# Designing a minibinder against a loop-rich face of TsaE

A phenylalanine sits in a loop of TsaE, a tRNA threonylcarbamoyladenosine biosynthesis protein, and a 91-residue helical minibinder is modelled around it. All structures and outcomes here are a computer model's predictions, with no laboratory measurement behind them.

Target sequence: MIDPARHVVATSEDMHALGVEFGSRLSAGDVVVLTGPLGAGKTTLTRGIGEGLGVRGPVQSPTFVIARTHPSLVGGPPLVHVDAYRLGDAREFDDLDLDLERSVVVVEWGRAVVATVVAEWIDIEITRPTGGSGSAEPGDVRDEDEVRDEPRVVVVSGGSSVPRG

Starting binder: MNLYDPELLDALYDALLKEVKKEGKRMLAEQKDDINERAYEKIGLSAEEMFERTARLLFPDMLRFVKENPDEISSPEDAAKKFVDFVKNER

Predicted starting complex, target first:
């Protein structure tokens, strides 16, 4: 089980390692929703999750299809990796007929659609903590592009579609 | 690249769609399950129509990618290949 937390992640290698830790704690029936802009690290984190679960790779963004299933190499649950960005609505997501009970499901961009289908999920949001450390300084000729090392903030929380009340 | 030129924009979109189709077909062929083909049927769209939807949704992001990498892109085809590789591996 992944606990609610805020992680500051310095590099893509650290993002992958965080994913490995998450994958080692996920079980069949877990639904993970990833939100973050293109290039934030969603697929890197998911690749780590797949490694932690022990599934067959390679794990790459399913953006050019809808979903990919990665069977376990170690007798655990498969990873079902979905990109909901191009799905028109929650009905299209429901039409995938995912085996939620026997799979670990990772849904990129899935917050709106997953909320209509499952009562609870693990919600992970990846952001950049600032719009770059560089203000737009006129005299700064450095386009020093260690942008690759710009940290990300990964916030893990519980998602629920059931009103408490 | 002059991103105000309508002919260049058309060439960029056509190149993007071509690369999206290439990668989508590769992913369908690499995986032996048919989860995507069943999904397309239930949605009521062909694989080609879904690739087109993907290209339309990604095109603004590709234009931003080209703008941010002006010295590394030599043609619409080069732009599409580099952009699709970036998306596939998403950082």
């Amino acid at each position: 089980m992944i606990d609610p937390a805020r992680h500051v992640v310095a590099t893509s290698e650290d993002m992958h390692a965080l994913g490995v830790e998450f994958g080692s704690r996920l079980s069949a029936g877990d639904v993970v929703v990833l939100t973050g802009p293109l290039g934030a690290g969603k697929t890197t984190l998911t690749r780590g999750i797949g490694e932690g679960l022990g599934v067959r790779g390679p794990v790459q963004s399913p953006t050019f299809v809808i979903a990919r299933t990665h069977p376990s190499l170690v007798g655990g649950p498969p990873l079902v990796h979905v990109d909901a960005y191009r799905l028109g609505d929650a009905r299209e997501f429901d039409d995938l007929d995912l085996d939620l009970e026997r799979s670990v499901v990772v849904v990129e961009w899935g917050r709106a659609v997953v909320a209509t289908v499952v009562a609870e999920w693990i919600d992970i949001e990846i952001t950049r903590p600032t719009g770059g450390s560089g203000s737009a300084e006129p005299g700064d000729v450095r386009d020093e592009d260690e942008v690759r090392d710009e940290p990300r903030v990964v916030v893990v929380s519980g998602g629920s579609s059931v009103p408490r009340g | 690249m002059n991103l105000y030129d309508p002919e260049l924009l058309d060439a960029l979109y056509d190149a993007l769609l071509k690369e999206v189709k290439k990668e989508g077909k590769r992913m369908l062929a690499e995986q032996k399950d048919d989860i995507n083909e069943r999904a397309y049927e239930k949605i009521g769209l062909s694989a080609e129509e879904m690739f087109e939807r993907t290209a339309r949704l990604l095109f603004p992001d590709m234009l931003r990618f080209v703008k941010e990498n002006p010295d590394e892109i030599s043609s619409p085809e080069d732009a599409a290949k580099k952009f699709v590789d970036f998306v596939k591996n998403e950082r």

The phenylalanine is target F64, met by binder helices 1 and 4. Each design makes substitutions in the reference, the best binder so far, and is compared with it.

## The F64 loop and its surroundings

The V20→L + D33→K + R53→M design is predicted to bind less strongly than the reference. Binder L20 still meets target F64, but K33 loses the hydrogen bond to target T69. In helix 3, M53 rests against target R86, giving up arginine's hydrogen bond to that residue's backbone and its salt bridge with target E92. These polar losses may share the blame.

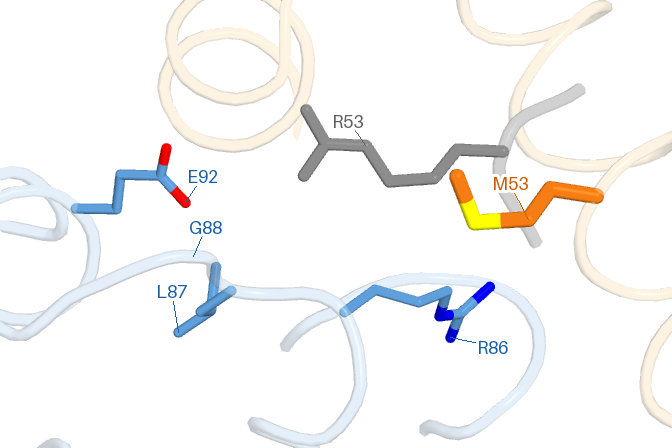
R53→M beside target R86, L87 and E92, with the old side chain gray, the new one orange and target residues blue. Only one of the repeated predictions is pictured each time, with dashes for its possible hydrogen bonds; only those that persist from model to model count as bonds in the text.

Against the target, F86→Q is expected to perform on par with the reference. The helix 4 phenylalanine leans on target L38, whereas glutamine finds no steady partner, so this contact seems dispensable.

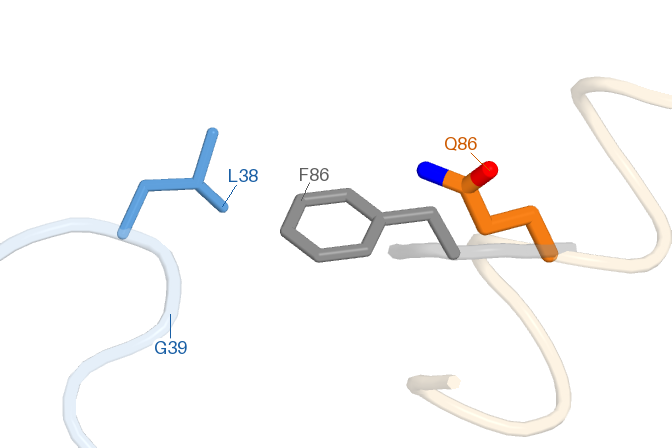
F86→Q near target L38 and G39.

Under K42→L, predicted affinity goes down. This helix 2 position trades target D95 for L96, removing a positive charge from beside an acidic residue. Polar links also rearrange: binder R26, E30 and D33 lose theirs, while Q31 and D34 gain others. Either effect could explain the decline.

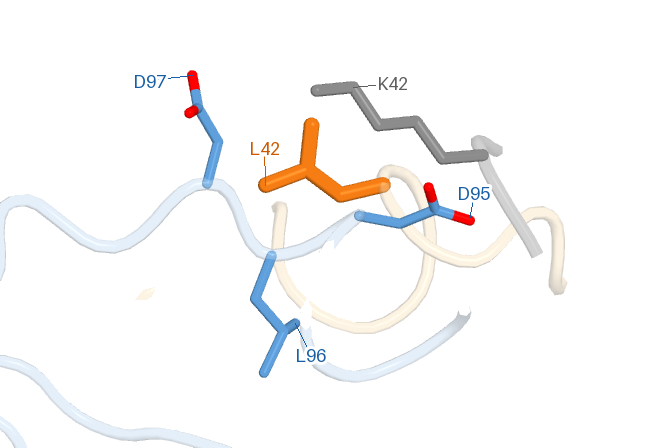
K42→L beside target D95, L96 and D97.

For E90→K, the computed effect on binding is flat. Both residues, at the end of helix 4, only graze the loop around target G39, which may be why reversing the charge matters little.

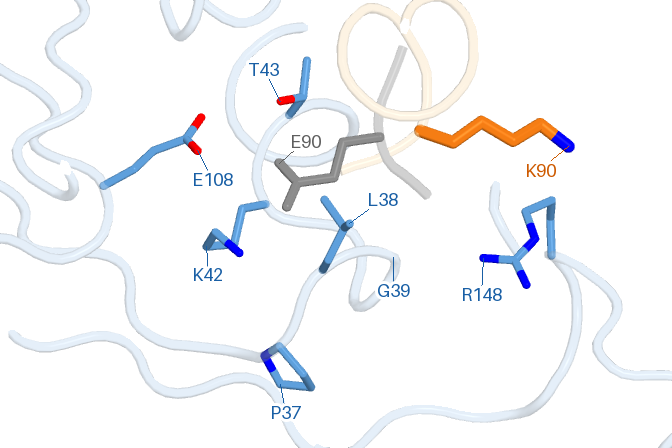
E90→K near target L38, G39, K42 and T43.

The E23→D + L28→V + L58→N design binds more weakly in the model. In helix 1, the shorter D23 and V28 scarcely reach target F64 and V65, and in helix 3, N58 withdraws from target T63. Looser packing along this loop is a plausible collective cause.

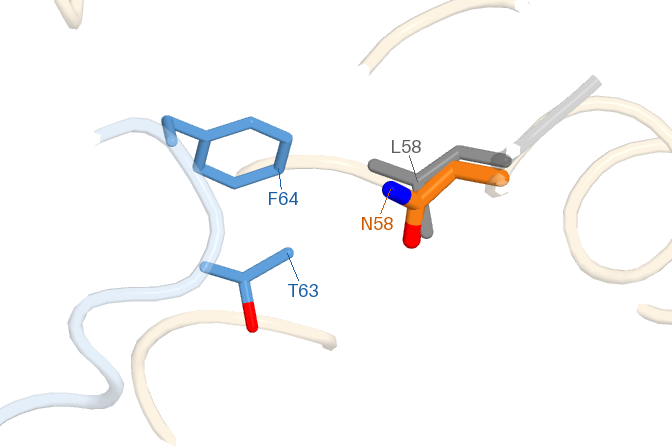
L58→N beside target T63 and F64.

N36→T + K42→A + V87→I is predicted to perform worse than the reference. In helix 2, T36 keeps a hydrogen bond to the backbone of target A67 but loses that to I66, and A42 meets target D95 without a charge. In helix 4, I87 retains target F64 but leaves T63. No substitution can be singled out.

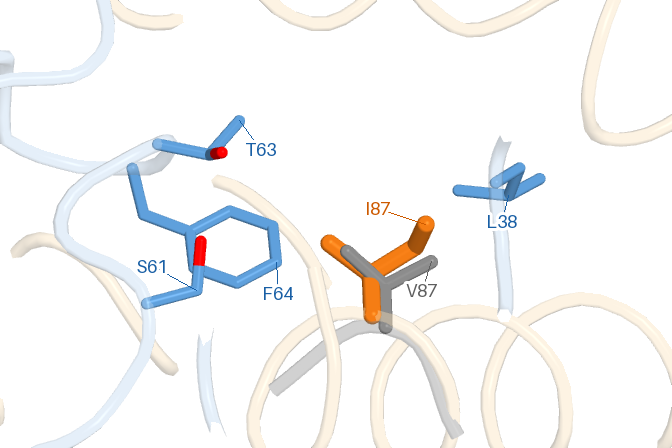
V87→I among target L38, S61, T63 and F64.

## Target Y85, the E92 helix and the G41 loop

Under L57→Y, predicted affinity goes up. The helix 3 leucine contacts only target R86, while tyrosine also reaches Y85. Its larger aromatic ring probably helps by covering more of this loop. This design becomes the reference.

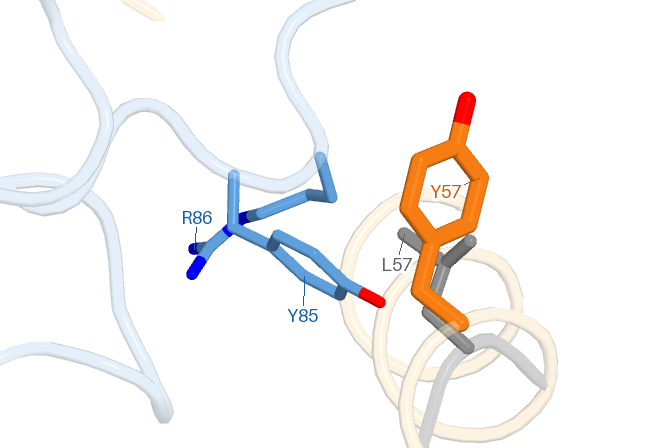
L57→Y against target Y85 and R86.

For E23→K + L28→H + I43→T, the computed effect on binding is strongly negative. The three positions keep their respective target partners, F64, V65 and E92. Making positions 28 and 43 more polar might be costly, but the contacts do not explain so large a fall.

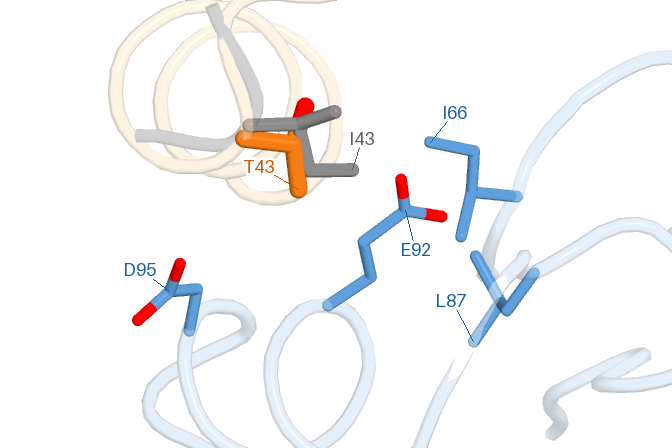
I43→T near target I66, L87, E92 and D95.

The Y4→K + A39→F + R91→N design is predicted to bind more strongly than the reference. Position 4 has no steady target contact either way. In helix 2, alanine 39 only brushes target I66 and L96, whereas phenylalanine nestles among I66, L87, E92, D95 and L96, apparently filling a hollow.

At the binder's C-terminus, R91 makes a backbone hydrogen bond with target G41. N91 extends this backbone bonding to target K42 and T43, contacts L38, and adds hydrogen bonds to K42 and E108. A small, neutral amide may suit this lysine-bearing site better than arginine. Neither gain is tested alone, and all three substitutions enter the reference.

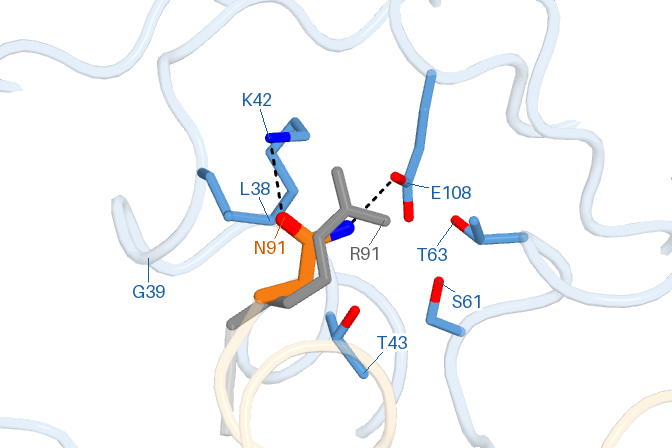
R91→N among target L38, K42, T43 and E108.

## Around target S61 and A67

E68→R + K88→A + E90→D is expected to perform about as well as the reference. Binder R68, in helix 3, brings a like charge near target R128, and D90 remains marginal. In helix 4, A88 loses lysine's contact with target Q60 but keeps the backbone hydrogen bond with S61.

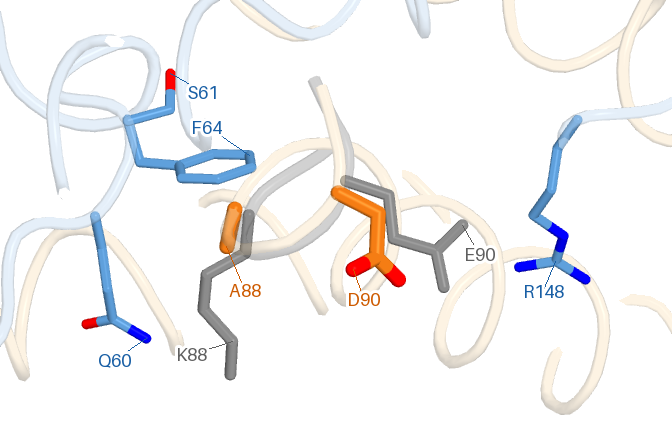
K88→A + E90→D near target Q60, S61 and F64.

Under K88→A alone, predicted affinity holds steady. Again the target Q60 contact goes and the S61 bond stays. A bond between backbones needs no particular side chain, which probably makes the lysine expendable.

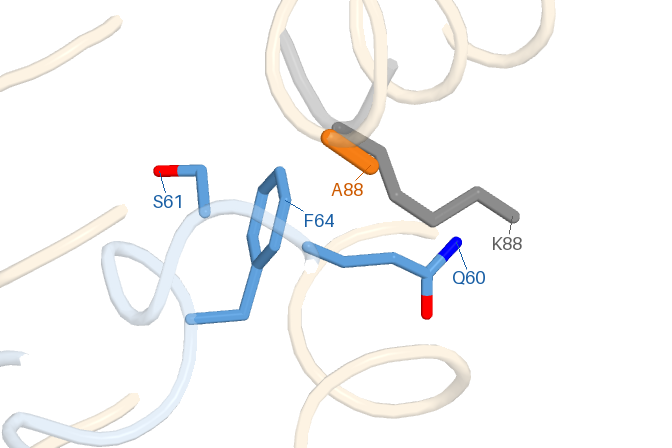
K88→A beside target Q60, S61 and F64.

For N36→P, the computed outcome is also level. Proline cannot donate asparagine's hydrogen bonds to the backbone of target I66 and A67, but it sits against V65 and A67. Binder Q31 and D34 also replace D33 in bonding to target T69, perhaps compensating.

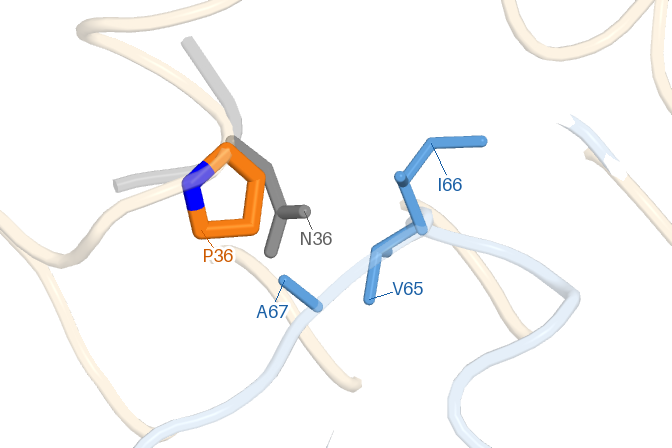
N36→P along target V65, I66 and A67.

## Across the central interface

The F39→Q + Y57→W + V87→A design is predicted to bind far less strongly, and the binder shifts position. Q39 abandons phenylalanine's hollow for target D97. A87 loses valine's close fit against target L38, T63 and F64, while W57 keeps Y85 and R86 and adds T63. Lost nonpolar packing at 39 and 87 is a likely explanation, though tryptophan's bulk could contribute.

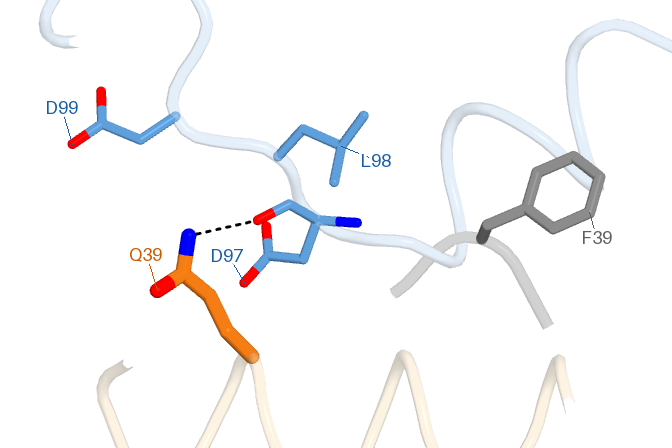
F39→Q near target D97, L98 and D99, with the old binder laid onto the new pose.

N36→H + V84→I + K88→I performs worse than the reference in the model. H36 bonds to the backbone of target V65 and A67 rather than I66 and A67. In helix 4, I84 keeps target F64 and I88 newly reaches it. Binder E23 meanwhile leaves that ring, and N91 loses its bond to target E108. Crowding around F64 is one possible reading.

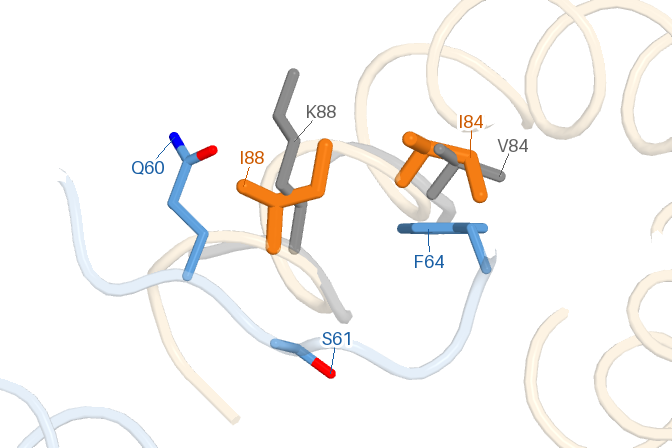
V84→I + K88→I around target Q60, S61 and F64.

## The acidic helix and target T63

Under I43→R, predicted affinity is essentially unchanged. Arginine keeps isoleucine's contacts with target E92 and D95 and adds salt bridges to both. However, binder R53 loses its bonds to target E92 and the R86 backbone. The arginines may compete, so that gains and losses cancel.

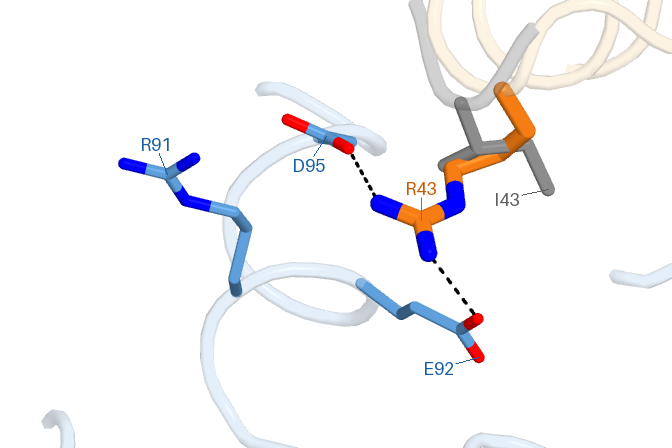
I43→R beside target R91, E92 and D95.

For K32→D + L58→T + F86→I, the computed effect on binding is neutral. In a binder loop, D32 turns a glancing contact with target R56 into a salt bridge. T58 exchanges target T63 for R86, and I86 keeps L38 but loses G39. These trades may offset one another, and none is carried forward.

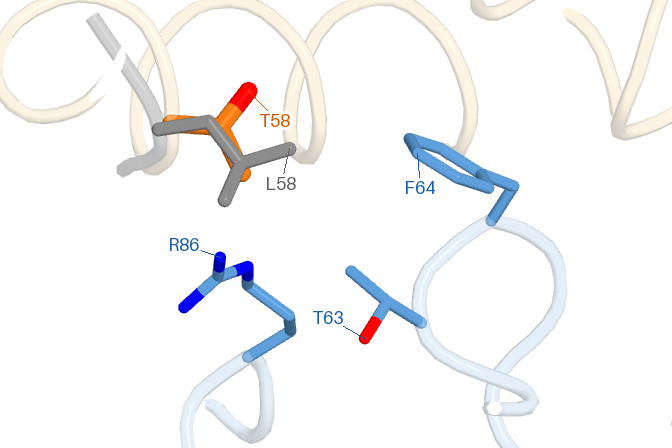
L58→T near target T63, F64 and R86.

## What this face of TsaE asks of a binder

The best design carries Y4→K + A39→F + L57→Y + R91→N. It is predicted to bind far better than the starting binder, with a confidently modelled interface.

Final binder: MNLKDPELLDALYDALLKEVKKEGKRMLAEQKDDINERFYEKIGLSAEEMFERTARYLFPDMLRFVKENPDEISSPEDAAKKFVDFVKNEN

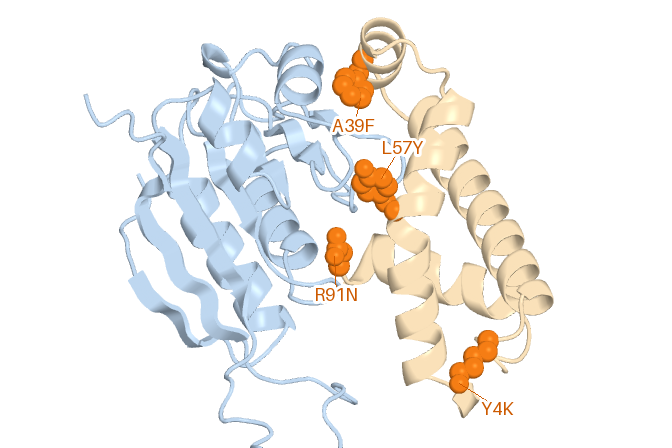
The whole final complex, with the target pale blue, the binder pale orange and side chains that differ from the start as orange spheres.

The predictions favor tyrosine at binder position 57, spanning target Y85 and R86, the only gain isolated by a single substitution. They also favor, as a combination, phenylalanine at 39 among target I66, L87 and L96, and asparagine at 91, bonding to target G41 through T43 and to E108.

They support keeping close, largely nonpolar packing against target T63, F64 and V65, supplied by binder V20, M27, L28, V84 and V87. Near the target's acidic E92 and D95, binder K42 is preferred to leucine, and R53 supplies a complementary charge. Binder positions 86, 88 and 90 tolerate the single substitutions tried, and 36 accepts proline.

The models discourage combinations that shrink the side chains along the F64 loop, add bulk around its ring, or put polar residues at 28 or 39. Extra salt bridges bring no predicted gain here when existing contacts are lost along the way.